Scientist: How does a nanobody grip a site of helices and short loops, where greasy side chains lie among charged groups and backbone that needs hydrogen-bond partners? The target is the transcription antitermination protein NusB from Candidatus Kinetoplastibacterium.

Target: MRNAHHKGARRLARELALQGIYAWLLSGNKYKNVNEIHDDIHDNGKSNLIDNDWFKILINGVLDNHDLLCEKFTPYIDRSLDSISPVEYAILLMGSFELINHIEIPYKVTINEAVELAKSFGGTDGFKFINSVLDKLASDIRNS

Starting nanobody: EVQLVESGGGLVQAGGSLRLSCVASGITSNINVMAWYRQPPGNERDWVATIFNKYTNYADSVKGRFTVSRDNAKNTLYLQMNSLEPEDTATYYCWDLLRKIWGQGTLVTVSS

This is the structural model for those sequences.
């Protein structure tokens, strides 16, 4: 039987993947592979609490599919593109990857996790923007 | 297709300044991460600076001396380089993260 402690392992993996994607965006491909990102940003003493496989799936999925993911969610952006922060952009990339490539996860779970990341790491109203974009994308690709 | 063309390189004395330009053709999306890299002679390509909308980040070796900026109306990325040192000698490249393309490079030589 799984408890709430185990469900947190995937949330921690998403948080770590967000940090890695953010660093990748702003450090100009400084890292040569996923392990370097993992080692550089990993919080000491928390590595055993994180779903490392999920972390690697998320970060590789985003880095390998950046063009496609951006193309998929951009039509649903309804504000100035210049107003998008790197954190918001990274969350959209990761959330879109989950929506497209991990249909075994209910889309409402994926969107809720993206909104929680935006509340934790984004600006004051960034979570509303994230919710709006990902909800529209989910409607397009999950509810044909 | 998208092409990146750098310009503004040349020979300059230590302590001098140069401004590099990178003109992007075919970019119609405003969601884009652009960066400057440099390749010193005989060495690997090193990250210099990144710009995403109004957010910028710099390598420690250039912080305070170099400034990255962008003119979206002209689809042009700039690198203002001040207080140049011989160690800044390199071929400078611009990079478009979304499209994964490099420019051709522009050579900067800083003489003592």

Colleague: Both chains are numbered sequentially, without an antibody numbering scheme. All structures and binding effects here are computed, not measured. Each step mutates the parent sequence, meaning the best nanobody so far.

Scientist: Binder Y55, in CDR2, rests against target S85 and P86. Does Y55A tend to improve or spoil binding?

Colleague: It is predicted to spoil it badly, leaving no reliable pose. Aromatic rings stack well on proline, and alanine probably cannot cover that surface.

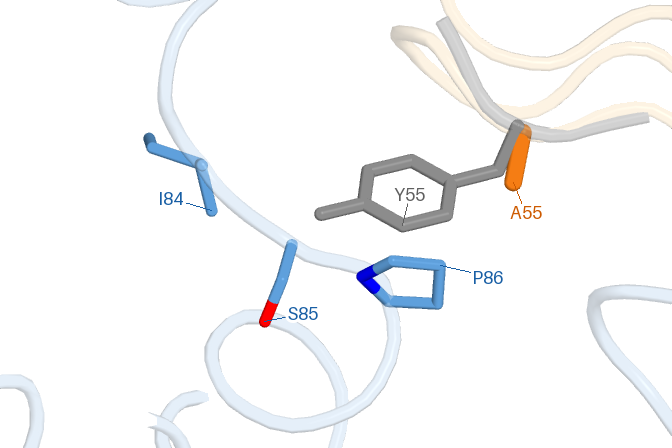
Y55A overlaid on the parent pose near target I84, S85 and P86, with the old side chain gray, the new one orange and target residues blue. The close-ups each come from a single predicted structure, whose polar contacts are dashed; the description keeps to bonds found in a majority of the models.

Scientist: Binder N32, in CDR1, has no consistent target contact. Is N32L favourable?

Colleague: It is predicted to be neutral, so the parent stays. Leucine finds no steady partner either. Elsewhere, binder N72 gains a hydrogen bond to target D82, while binder L97 loses target L25.

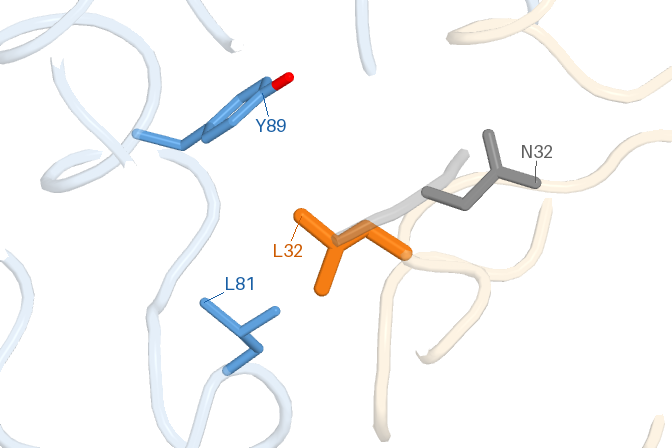
N32L with target L81 and Y89.

Scientist: Binder T50, in CDR2, lies against target L26. Would swapping in T50I improve our design?

Colleague: No, it is a large predicted setback, with no dependable pose. Isoleucine is bulkier and lacks the hydroxyl, so it may fit poorly beside the target backbone.

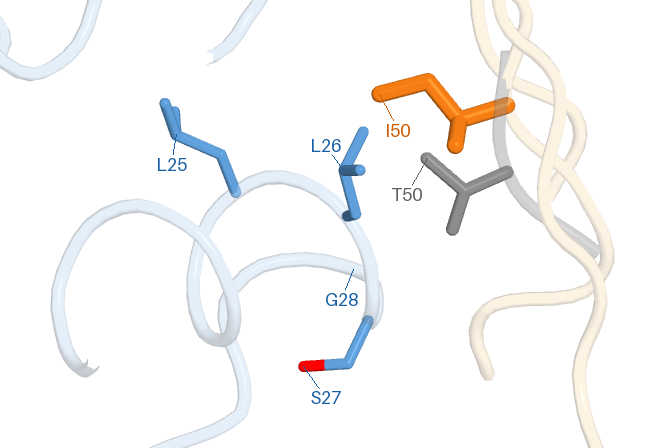
T50I with target L25, L26, S27 and G28.

Scientist: Binder F52, also in CDR2, covers target S85, P86 and Y89. Would F52Y outcompete the parent?

Colleague: It is predicted to lose, and its placement is uncertain. The added hydroxyl may be crowded, or buried without a partner.

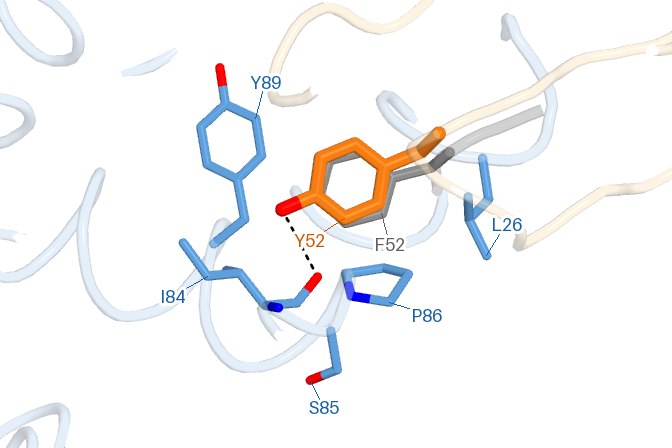
F52Y with target S85, P86 and Y89.

Scientist: Back to binder Y55, on target S85 and P86. Could Y55V boost binding?

Colleague: No, predicted binding drops sharply, without a trustworthy pose. Like alanine, valine is nonpolar but probably lacks the ring's reach and flat face.

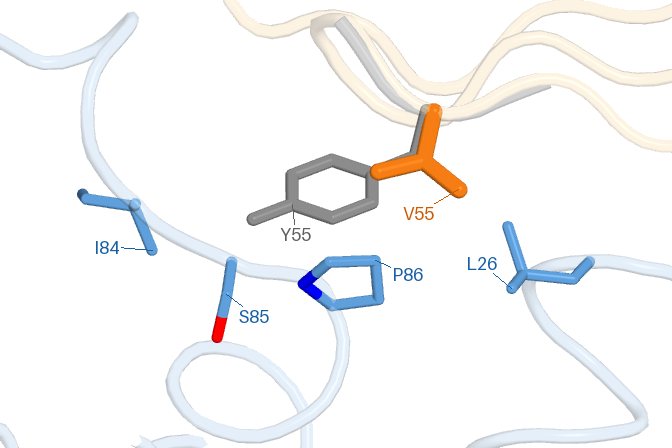
Y55V overlaid on the parent pose near target S85 and P86.

Scientist: Binder I31, in CDR1, touches target C70, L81 and Y89. Would I31L mature affinity?

Colleague: Yes, predicted affinity rises greatly, and this becomes the parent. Leucine keeps those contacts and adds target I84, while binder R70 gains a salt bridge with target D82. Branching farther from the backbone may suit this hydrophobic patch.

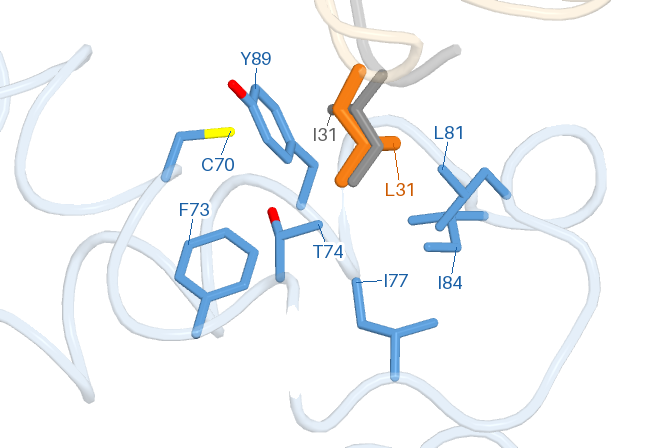
I31L with target C70, L81, I84 and Y89.

Scientist: Binder N53, in CDR2, hydrogen-bonds to the backbone of target L81 and I84 and touches D82. In CDR3, L98 meets target H66 and D67, and K100 grazes target L63. Does N53S+L98I+K100R help or spoil binding?

Colleague: It is predicted to spoil it severely, with no credible pose. Serine may be too short for those backbone bonds, but this step cannot separate the mutations.

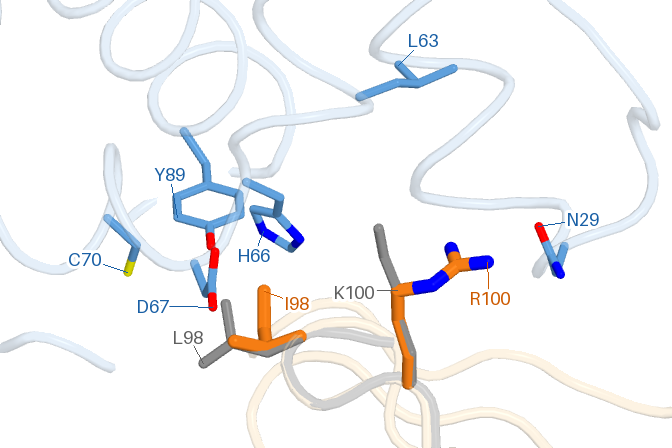
L98I+K100R overlaid on the parent pose near target L63, H66 and D67.

Scientist: Is L98I favourable alone, where binder L98 contacts target H66 and D67?

Colleague: No, it is predicted to be strongly unfavourable, again without a reliable pose. Branching next to the backbone may fit poorly in this parent's arrangement of CDR3.

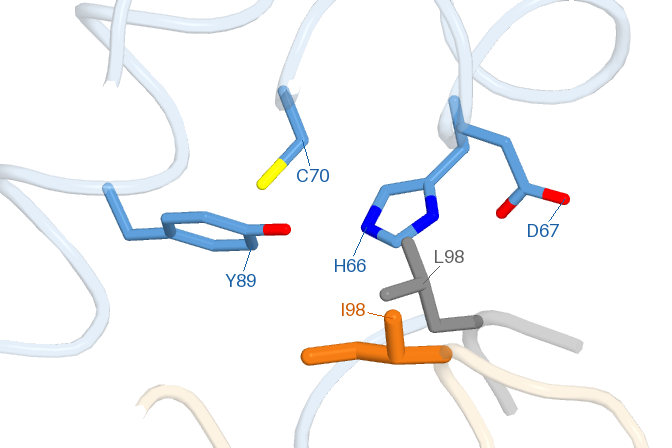
L98I with target H66, D67, C70 and Y89.

Scientist: In CDR1, binder L31 touches target C70, L81, I84 and Y89, N32 has no steady partner, and V33 meets target L25. Would swapping in L31I+N32V+V33A be an improvement?

Colleague: Yes, a predicted improvement, and the new parent. I31 holds only target L81 and Y89, and neither V32 nor A33 makes steady contact. Binder R70 loses its salt bridge, and binder L97 leaves target W24 and H66. However, framework Y37 gains hydrogen bonds to the backbone of target G28 and K30, and framework W47 to that of target S27. The binder may settle closer to that loop, though no single mutation can take the credit.

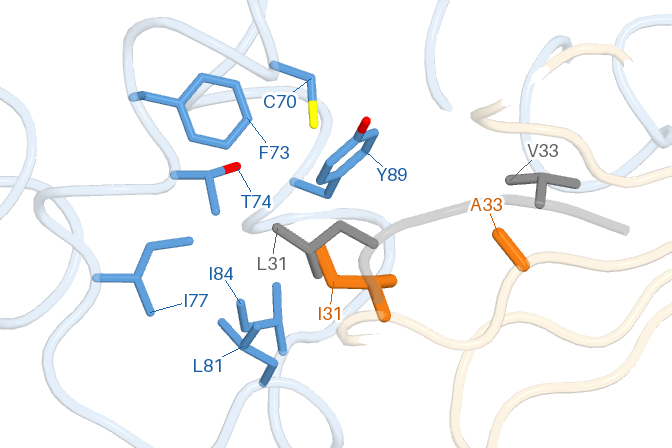
L31I+V33A with target C70, L81, I84 and Y89.

Scientist: Binder T28, in CDR1, makes no lasting target contact. Would T28N outcompete the parent?

Colleague: It is predicted to lose heavily. Asparagine makes no steady contact either, so contacts don't explain this.

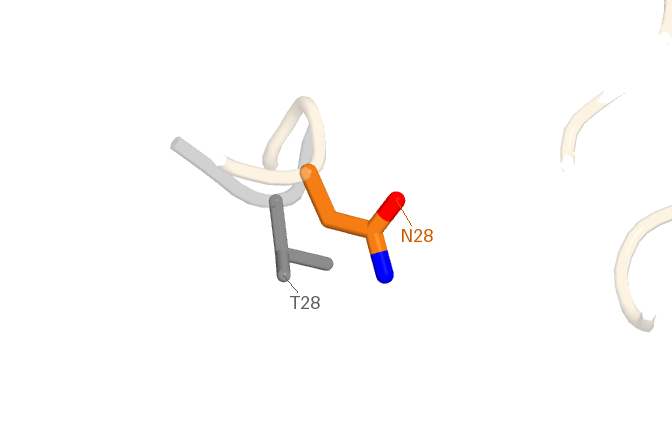
T28N, with no target residue close enough to draw.

Scientist: Binder N30, in CDR1, touches target L81. In CDR3, W95 hydrogen-bonds to target N29 and the G28 backbone, while L97 lies against target L25, G28 and N29. Could N30E+W95T+L97H boost binding?

Colleague: No, predicted binding falls steeply and the pose shifts. E30 only brushes target L81, T95 has no steady contact, and H97 bonds to the target W24 backbone. Binder Y37 loses target G28, and binder I31 loses target Y89. A weakened hold on the G28 loop is a plausible cause, but the mutations share suspicion.

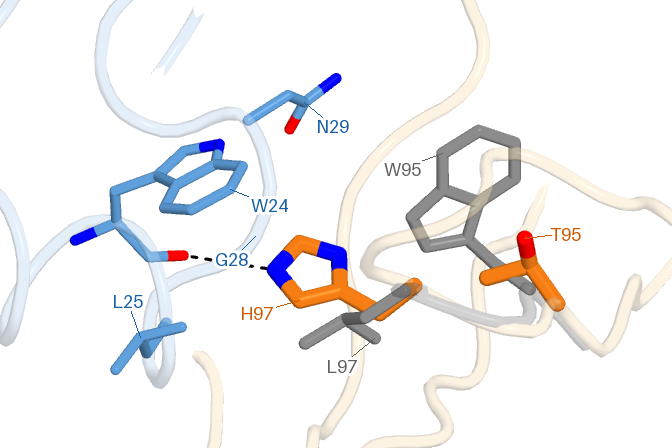
W95T+L97H with target W24, L25, G28 and N29.

Scientist: Binder Y55 still rests on target S85 and P86. Would Y55A mature affinity in this parent?

Colleague: No, predicted affinity erodes sharply, with no dependable pose. The ring seems necessary in both backgrounds.

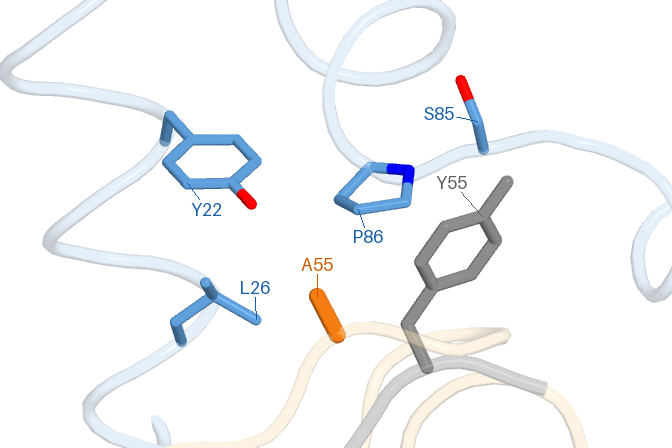
Y55A with target Y22, L26, S85 and P86.

Scientist: Binder I31 touches target L81 and Y89, F52 covers target S85, P86 and Y89, and L97 meets target L25, G28 and N29. Does I31F+F52Y+L97F improve or spoil binding?

Colleague: It is predicted to spoil it badly, and the placement is unreliable. Each side chain grows, so crowding is plausible. F52Y already scored worse alone, but the others' share is unknown.

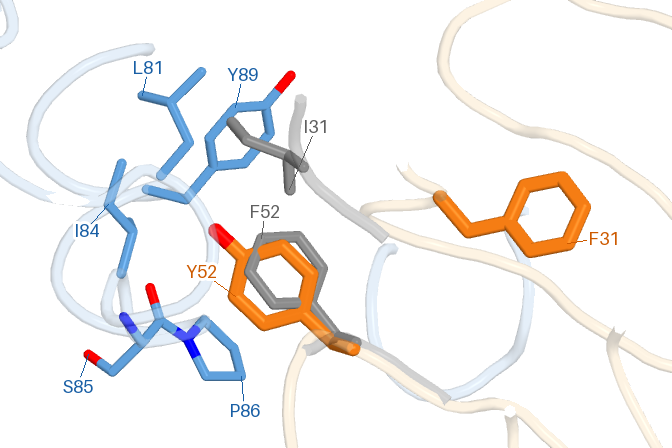
I31F+F52Y overlaid on the parent pose near target L81, S85, P86 and Y89.

Scientist: Binder N53 bonds to the backbone of target L81 and I84 and touches D82. Is N53S favourable alone?

Colleague: No, it is very unfavourable in the prediction, with no trustworthy pose. Asparagine's amide can bridge two backbone groups, which serine's short hydroxyl probably cannot.

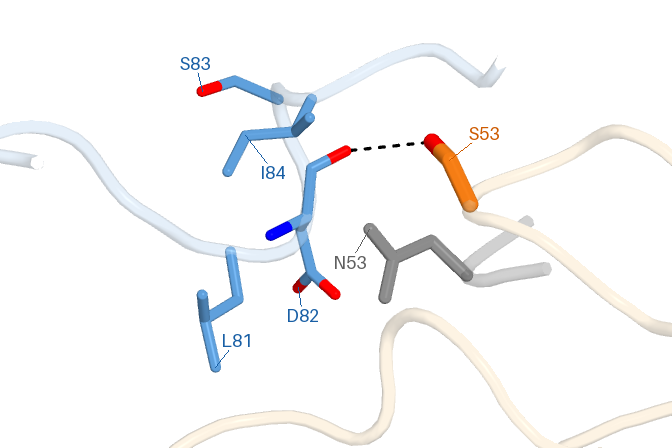
N53S with target L81, D82, S83 and I84.

Scientist: Binder V32 has no steady target partner. Would swapping in V32L improve things?

Colleague: No, it is a major predicted setback, without a credible pose. Leucine was tolerated here in the starting design, so its effect may depend on neighbouring residues. Contacts offer no explanation.

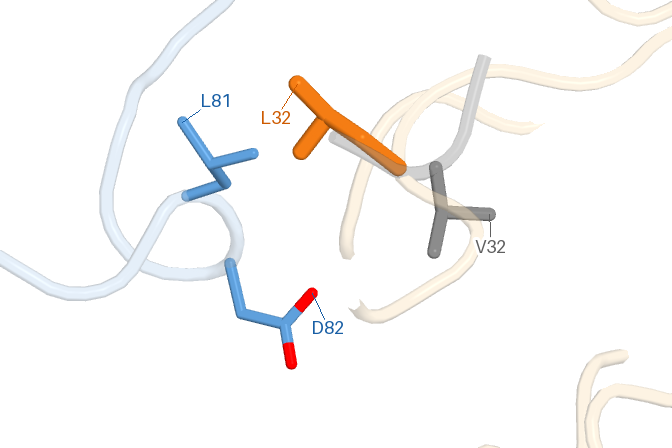
V32L with target L81 and D82.

Scientist: Binder L98 now leans on target Y89. Would L98I outcompete this parent?

Colleague: Yes, it is predicted to win, and it is carried forward. I98 nestles against target H66, D67 and C70. The binder L97 backbone gains a hydrogen bond to target H66, and binder K100 gains one to the target L63 backbone. Since this mutation lost earlier, the intervening CDR1 mutations probably change how CDR3 meets this helix.

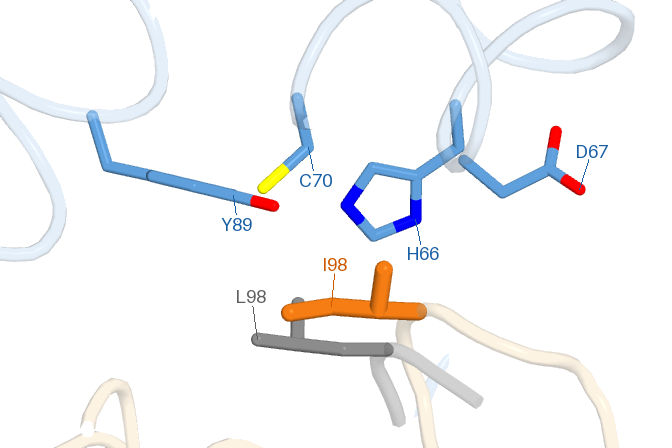
L98I with target H66, D67, C70 and Y89.

Scientist: Binder K100 hydrogen-bonds to the target L63 backbone. Could K100R boost binding?

Colleague: No, predicted binding is much reduced. Arginine only skims target W24, N29 and H66. Binder W95 loses its bond to target G28, and binder I98 leaves target H66 and D67. The charge is unchanged, so the broader guanidinium group may be displacing CDR3.

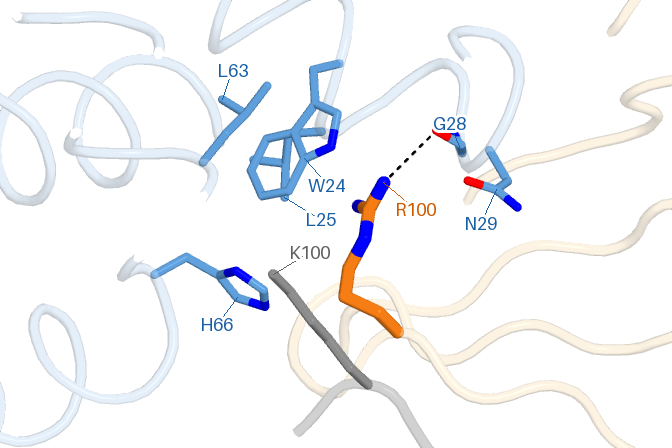
K100R with target W24, N29, L63 and H66.

Scientist: Which design is best overall?

Colleague: The starting nanobody with N32V+V33A+L98I. It is predicted to bind far better than the start, with a confidently modelled interface.

Final nanobody: EVQLVESGGGLVQAGGSLRLSCVASGITSNIVAMAWYRQPPGNERDWVATIFNKYTNYADSVKGRFTVSRDNAKNTLYLQMNSLEPEDTATYYCWDLIRKIWGQGTLVTVSS

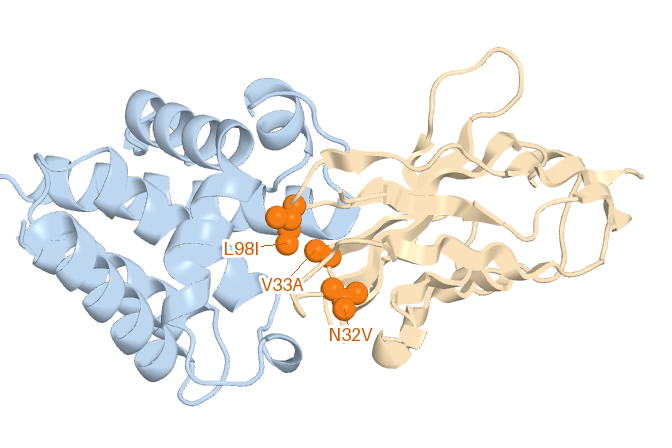
The final complex, with the target pale blue, the binder pale orange and side chains that differ from the start as orange spheres.

Scientist: What does this target want from a binder?

Colleague: The predictions favour aromatic rings at binder 52 and 55 over target S85 and P86, specifically phenylalanine and tyrosine, with N53 bonding to the target L81 and I84 backbone. Binder 31 suits isoleucine or leucine against target L81 and Y89. The target backbone from L26 to K30 takes hydrogen bonds from binder Y37, W47, T50, N57 and W95. With binder V32 and A33 in place, I98 and K100 suit the target helix from L63 to C70.

The predictions disfavour shrinking binder 53 or 55, enlarging 50, 52 or 100, and asparagine at 28. At binder 32 and 98, the preferred side chain depends on the surrounding sequence, so a result from one parent may not transfer to another.